# Side-chain requirements of a minibinder against a helix-turn-helix domain protein

The target is a helix-turn-helix domain protein, of which the sequence below may represent a single domain. Its binding site combines helical surfaces with loops that expose both hydrophobic side chains and backbone groups. All structures and binding effects described here are computed rather than measured.

Target sequence: MLTLRLNRNILKAVLKQGGITMTQIIVKKEPVTLKTLRAKFDLTQAKAGAKVGVSADVWHNWEKGKTFPNVPQLKKIEEKFDISYDDIIFLTKNNG

Starting binder sequence: SAEEEIEEIKKEIRETLEEIKAALEAGDPTAYDKFASLANIVANAEGLDKDTKRYARSAKKNLIAIAQNGKVKSSVPLMISMIDGLAKMLAQ

The two are predicted to dock like this:
């Protein structure tokens, strides 16, 4: 309901309150990353890339958190790796 | 009309995304919080298509992980890539 009444001023007011703490994440036993997902399927970056129709370099950049996949690419990852892309984190933590 | 209101909101969101992108490129310390707030607004925006809201939800989860791991400054390229992707969804 609120989104039906949003205007420039309301949008700016909400954004002024930006910095809302995002610490209420769902705790998972293990984060799902593309690197972890690829390892589960015992694939090289080249083979993982081919599985979703991209080059090894594109897949590598996703694993390193340099780029974020577009929606068709996210849906292909979802299909080929049997996972919701809502559950994938593209952050380059210490392993990347 | 409702359709026209939605298109106006999408345009305002796209313009805000460009401002946030420029702020990220300039090293503005408030840019992360603005992007996180905007992603949350889009993820919950009644009237936007399911794919756009889902993409925003994915961006929001990644932004949470970025902040919790102290990676905001090192993740500027990733955040720009997410902004570009979200803007494309809103232009469809």
């Amino acid at each position: 309901m609120l989104t039906l009444r949003l205007n420039r001023n309301i949008l700016k007011a909400v954004l002024k309150q930006g910095g809302i703490t995002m610490t209420q994440i769902i705790v998972k036993k293990e984060p799902v990353t593309l690197k972890t997902l690829r390892a589960k399927f015992d694939l090289t970056q080249a083979k993982a890339g081919a599985k979703v129709g991209v080059s090894a370099d594109v897949w590598h950049n996703w694993e390193k958190g340099k780029t974020f996949p577009n929606v068709p690419q996210l849906k292909k990852i979802e299909e080929k790796f049997d996972i919701s892309y809502d559950d994938i984190i593209f952050l380059t933590k210490n392993n990347g | 009309s409702a359709e026209e209101e939605i298109e106006e909101i999408k345009k305002e969101i796209r313009e805000t995304l460009e401002e946030i992108k420029a702020a990220l490129e300039a090293g503005d310390p408030t840019a992360y919080d603005k992007f996180a707030s905007l992603a949350n607004i889009v993820a919950n925006a009644e009237g936007l298509d399911k794919d756009t809201k889902r993409y925003a939800r994915s961006a929001k989860k990644n932004l949470i992980a970025i902040a919790q791991n102290g990676k905001v400054k090192s993740s500027v390229p990733l955040m720009i890539s997410m902004i570009d992707g979200l803007a494309k969804m809103l232009a469809q």

The 92-residue binder has four helices. Helix 3 runs from target V71 and K75 to the stretch spanning Y85 to L91, helix 4 meets the loop around target F68, and helices 1 and 2 face the target's N-terminal region. Each trial mutates the best binder so far, called the working design, and is compared with it.

## The central loops and the N-terminal flank

The first trial, Y32->L + N62->Q, is predicted to improve binding. Binder Q62 keeps the asparagine's hydrogen bonds to the backbone of target I88 and F90 and its packing against I89, and, being one methylene longer, also reaches target F68. Binder position 32 only grazes target M22 before and after. The trial does not separate the two mutations, and both are carried forward.

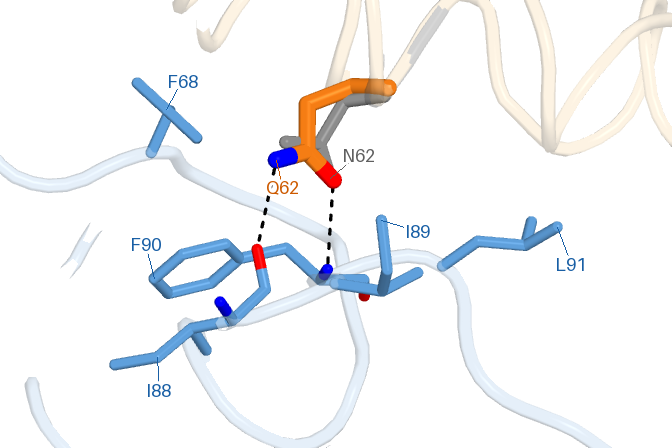
N62->Q beside target F68 and I88 to L91, with the old side chain in gray, the new one in orange and target residues in blue. These views use one predicted model apiece and draw its polar contacts as dashes; the text follows the consensus of the predictions, so the two can differ.

The D33->H + Q62->M variant is modelled as a far weaker binder than the working design. No reliable pose emerges, so its contacts are unknown. Binder D33 only skims the target, whereas Q62 makes hydrogen bonds that a methionine side chain cannot replace. Their loss is a plausible cause, although H33 may contribute. Neither mutation is kept.

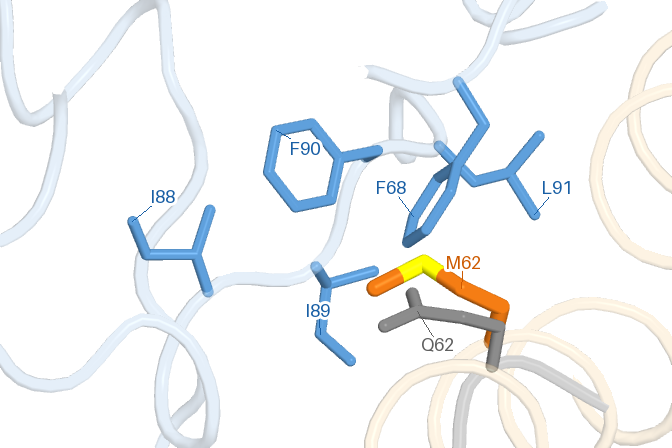
Q62->M with target F68 and I88 to L91.

The binder bearing E8->D is expected to engage the target about as tightly as the working design does. The shorter acid still forms a salt bridge with target R8, which suggests that either length can span the gap. Binder E8 stays.

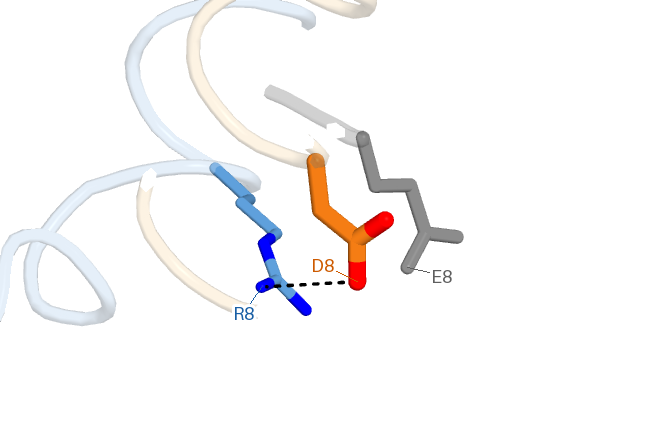
E8->D with target R8.

For K34->R, the prediction is essentially no change. The lysine rests against target G18, and the arginine adds packing and a backbone hydrogen bond at target L15. These extra contacts bring no evident benefit, and the mutation is set aside.

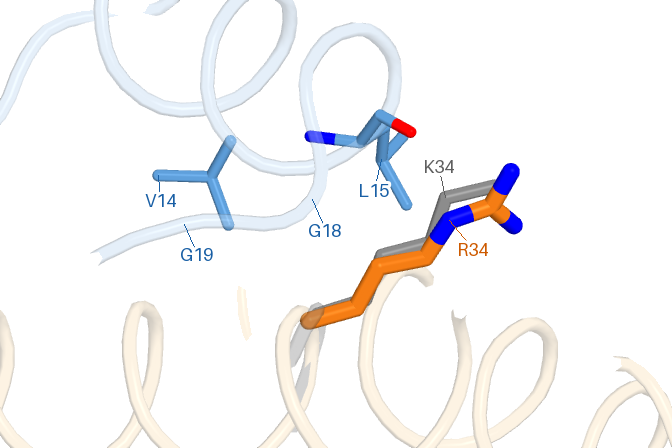
K34->R near target V14, L15, G18 and G19.

## The surfaces around target L91, V71 and F68

Built from the working design, the I66->L + S75->Q variant is predicted to bind far more weakly. Both original residues merely brush target L91, while both replacements pack against it, and Q75 also hydrogen-bonds to target T92. Binder L78 gains contact with target L91, but binder N69 and K71 lose theirs. The new side chains may displace a better arrangement around this leucine, and the pair is dropped.

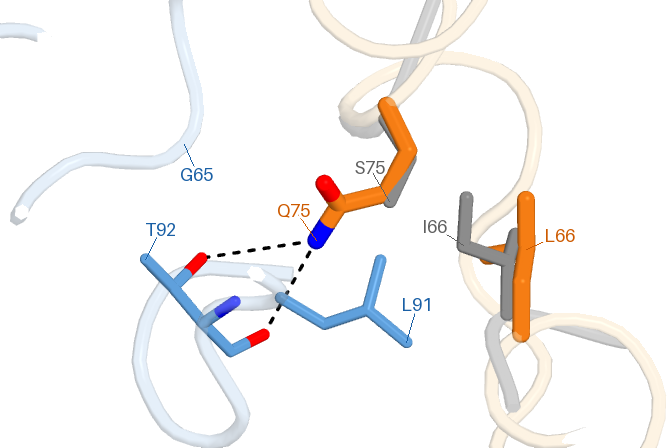
I66->L + S75->Q with target G65, L91 and T92.

With M89->E, the binder is computed to engage the target far more tightly. Both side chains lie against target V71, and binder Y55 regains a hydrogen bond to the backbone of target P69 that disappears in the first trial. An acid might suit the neighbourhood of target K75, but E89 shows no salt bridge, and the contacts do not explain so large a gain. E89 joins the working design.

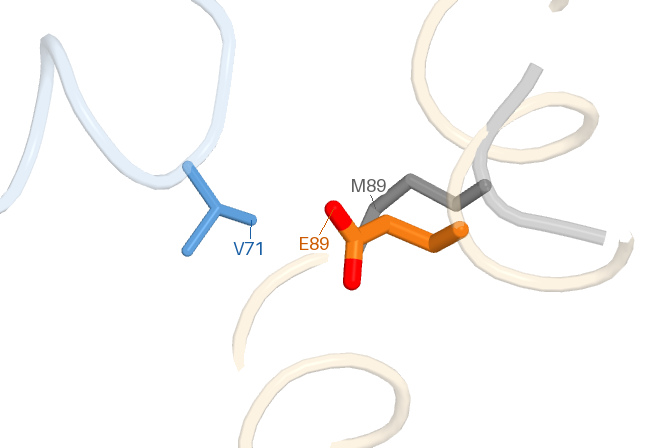
M89->E with target V71.

The expected result of E8->R + A59->I is better binding. Binder position 8 gives up its salt bridge with target R8 and has no lasting contact afterwards. Meanwhile, I59 reaches target F68, which the small alanine does not. Covering the aromatic ring with a branched hydrocarbon is a plausible benefit, though this trial cannot apportion the effect. Both mutations are carried forward.

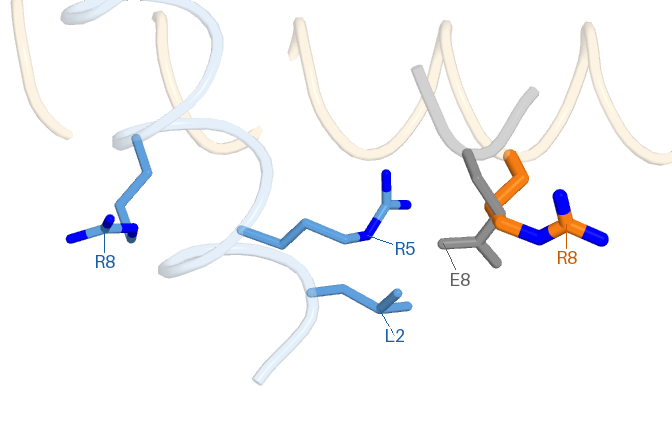
Binder E8->R near target L2, R5 and R8.

## The margins of the interface

The T16->V + A43->E variant is modelled as neither stronger nor weaker than the working design. Neither position touches the target consistently, before or after mutation. A salt bridge appears elsewhere, between binder R57 and target D86, without evident advantage. The pair is not retained.

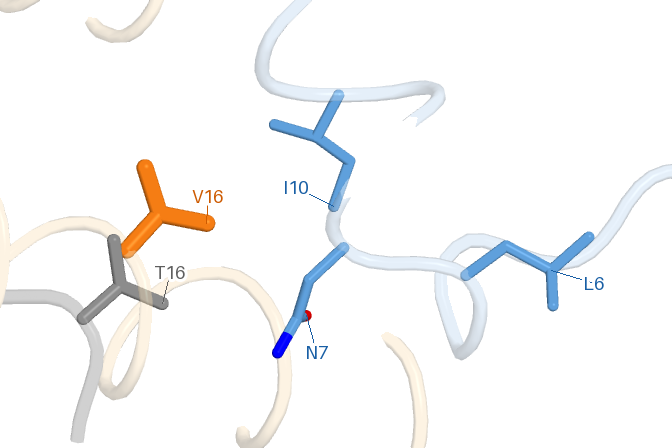
T16->V with target L6, N7 and I10.

The binder carrying I64->V + E89->D is predicted to hold the target about as tightly as the working design. Each shortened side chain keeps its partner, target M22 for V64 and target V71 for D89. Nearby packing is redistributed, with binder K61 taking over from A65 against target I89. The trimming seems tolerated but is not adopted.

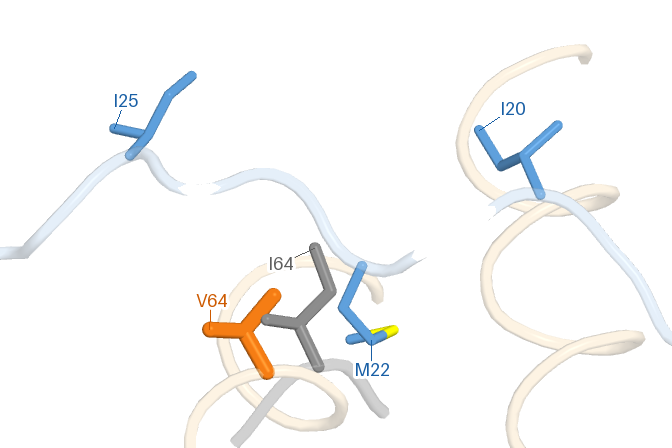
I64->V with target I20, M22 and I25.

For K71->D + E89->W, computed binding is about unchanged. Binder D71 loses the lysine's contacts with target L91 and K93, including a backbone hydrogen bond, while W89 still lies against target V71. Unless the two effects cancel, the lysine's contacts are dispensable and position 89 does not require a negative charge. The working design keeps K71 and E89.

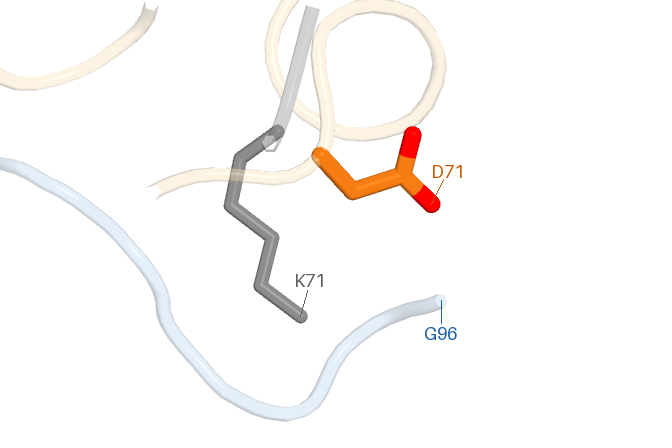
K71->D near target G96, with the old binder laid onto the new pose.

## Helix 3 along the target's C-terminal stretch

The S58->E variant is predicted to be a far weaker binder than the working design. Glutamate preserves the serine's contact with target Y85 but brings a negative charge close to target D86. Binder I59 also loses target F68, and Q62 loses its hydrogen bond to target I88 and its packing against I89. Repulsion and added bulk probably unsettle this part of the helix, so S58 stays.

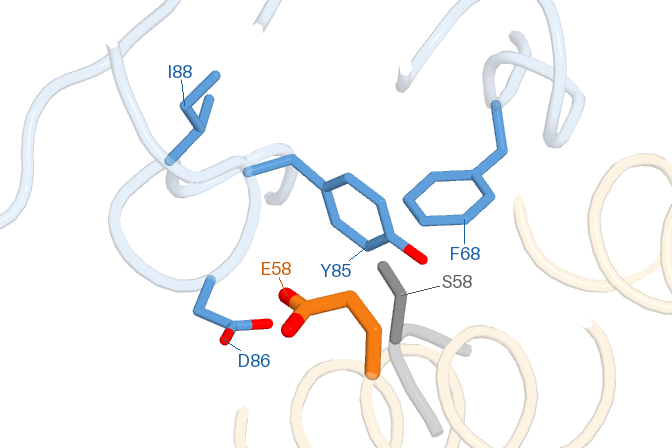
S58->E among target F68, Y85, D86 and I88.

The binder bearing D51->K + A65->K is expected to engage the target far less tightly. Reversing the charge at position 51 removes the salt bridge with target K75. Binder K65 places a long, charged side chain against hydrophobic target I89 and L91, and binder I64 parts from target M22. Either mutation could be responsible, and both are discarded.

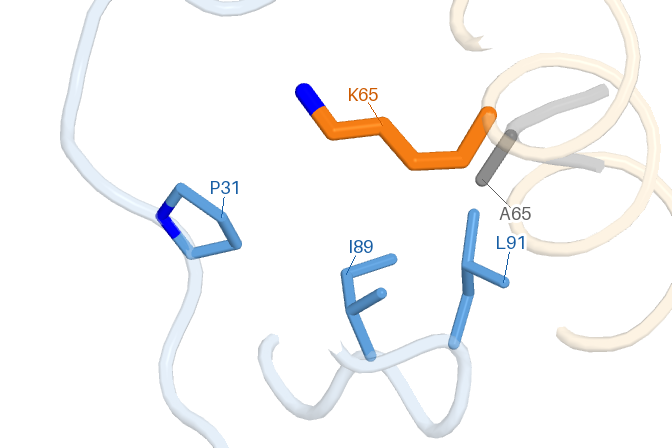
A65->K with target P31, I89 and L91.

The prediction for N40->L + Q62->N is no appreciable change. Binder position 40 has no stable target contact in either form. The restored N62 loses target F68 and the hydrogen bond to I88, but keeps target I89 and the bond to the F90 backbone. Either amide therefore seems serviceable, which cautions against crediting the first trial's gain to glutamine alone. The working design is unchanged.

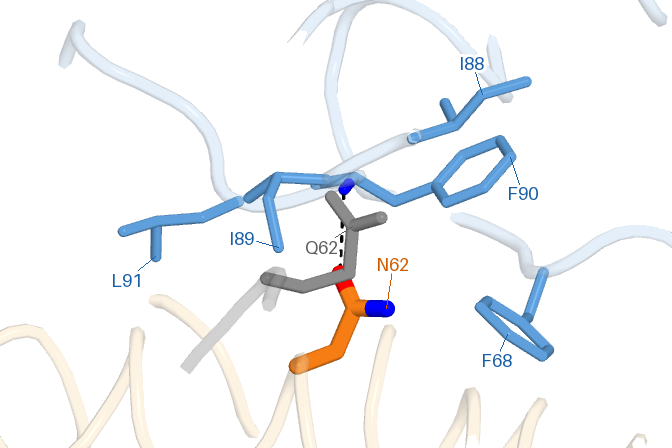
Q62->N with target F68 and I88 to L91.

## The patch around target F68

The I59->S variant is modelled as a weaker binder than the working design. The small, polar serine fails to reach target F68, and binder Y55 loses its hydrogen bond to the backbone of target P69. As a single mutation, this supports the inference that hydrophobic bulk at position 59 is useful, and I59 is retained.

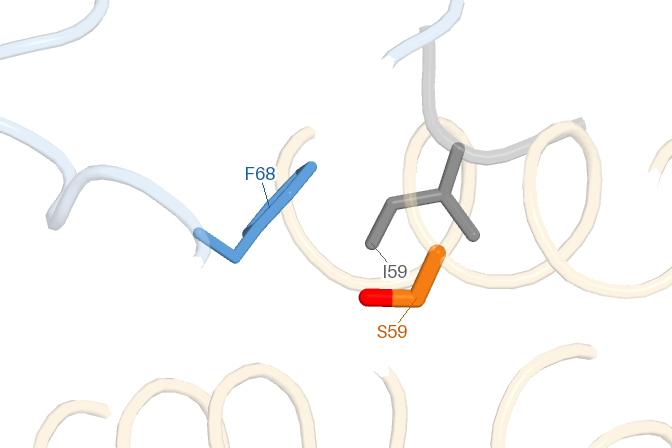
I59->S with target F68.

With L38->T + L78->I, the binder is computed to engage the target about as tightly as before. Binder position 38 makes no persistent contact either way. I78 keeps the leucine's partners, target G65, F68 and F90, and adds K66, T67 and L91. However, the pose shifts and binder D51, I64 and A65 lose packing contacts, perhaps offsetting that wider reach. Neither mutation is kept.

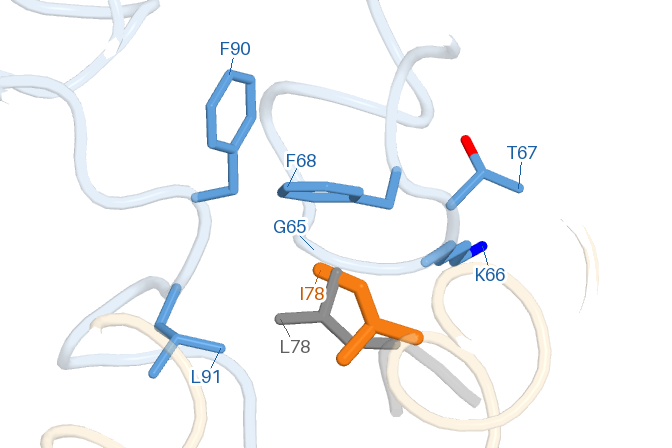
L78->I with target G65 to F68, F90 and L91.

For Q62->I + S81->L, the prediction is far worse binding. The variant cannot be placed on the target with confidence. In the working design, Q62 hydrogen-bonds to the backbone of target I88 and F90, and S81 to that of target F68. Hydrocarbon side chains cannot make such bonds and might crowd the loops, though their separate effects are unresolved. The pair is rejected.

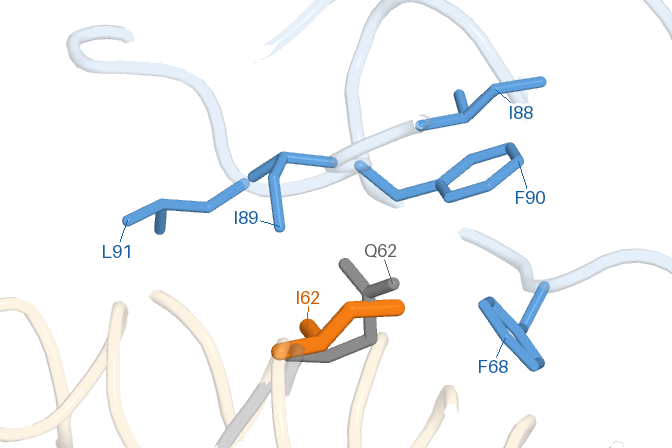
Q62->I with target F68 and I88 to L91, the variant being laid onto the earlier design's pose.

## Helices 1 and 2 against the N-terminal region

The E12->D variant is expected to be neither stronger nor weaker than the working design. Binder E12 has no consistent partner at this stage, whereas D12 packs against target R8 and forms a salt bridge with it. Competition from water may limit the value of such a peripheral ion pair. E12 stays.

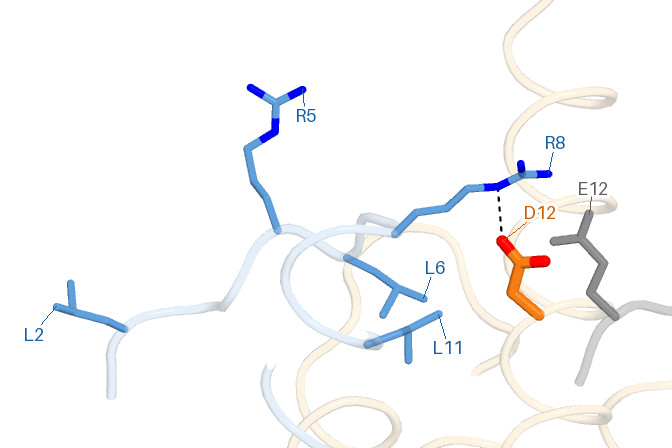
E12->D with target L2, R5, L6, R8 and L11.

The binder carrying I41->L is predicted to hold the target about as tightly as the working design. Isoleucine only grazes target I10, while leucine settles against both I10 and V14. The fuller hydrophobic contact yields no apparent advantage and is not carried forward.

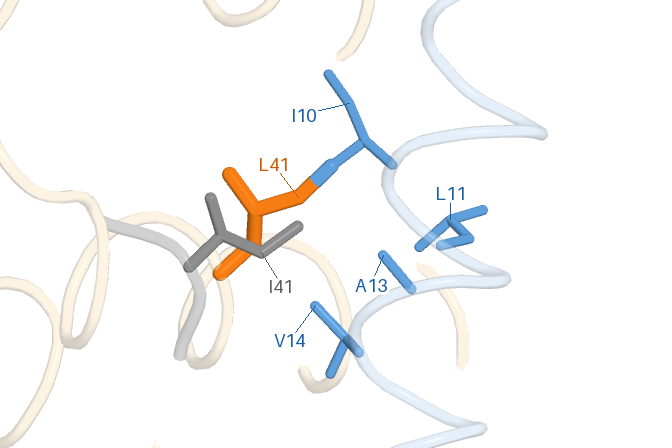
I41->L with target I10, L11, A13 and V14.

For D33->N + A36->E, modelled binding is much the same. Neither original residue has a steady target contact. Binder N33 only skims target G18, G19 and T21, and E36 brushes target M22, which binder I64 no longer packs against. Such glancing contacts probably matter little, and the pair is left out.

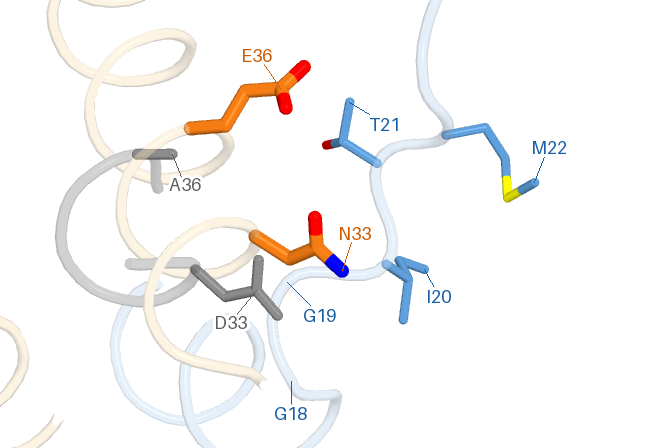
D33->N + A36->E with target G18 to M22.

## The interface as a whole

The best design of the series carries E8->R + Y32->L + A59->I + N62->Q + M89->E. It is predicted to bind far better than the starting design, and its interface is modelled with confidence.

Final binder sequence: SAEEEIERIKKEIRETLEEIKAALEAGDPTALDKFASLANIVANAEGLDKDTKRYARSIKKQLIAIAQNGKVKSSVPLMISMIDGLAKELAQ

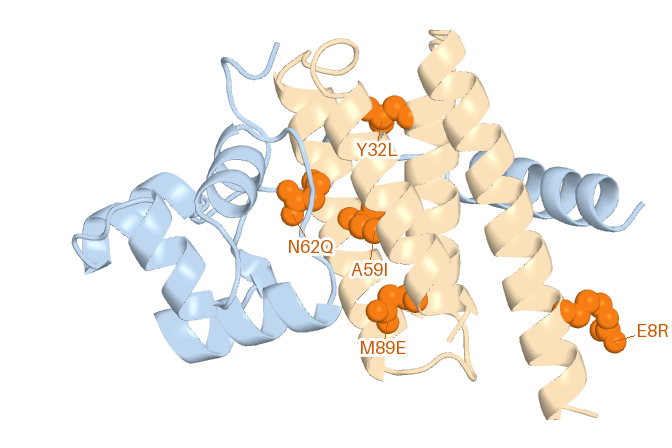
The final complex, with the target in pale blue, the binder in pale orange and side chains that differ from the start as orange spheres.

The predictions favor an interface carried by binder helices 3 and 4. Target F68 is surrounded by hydrophobic side chains from binder Y55, I59, L78 and M82, with the most direct support for isoleucine at position 59. Beside this patch, the favored designs keep polar groups that pair with the target's backbone: glutamine or asparagine at binder position 62 and serine at 81. They also keep a small, neutral residue at 58 and complementary charges nearby, with binder D51 facing target K75 and binder R54, which is never varied, facing target E78 and D86. At binder position 89, glutamate is strongly preferred to methionine, although aspartate and tryptophan do about as well as glutamate in paired mutations.

The predictions argue against glutamate at binder position 58 and serine at 59. On the less direct evidence of paired mutations, they also disfavor hydrophobic replacements at 62 and 81, lysines at 51 and 65, and repacking around target L91 from binder positions 66 and 75. Added contacts with the target's N-terminal region bring no predicted gain, so the priority is to cover target F68 while preserving the backbone hydrogen bonds and charge pairing around it.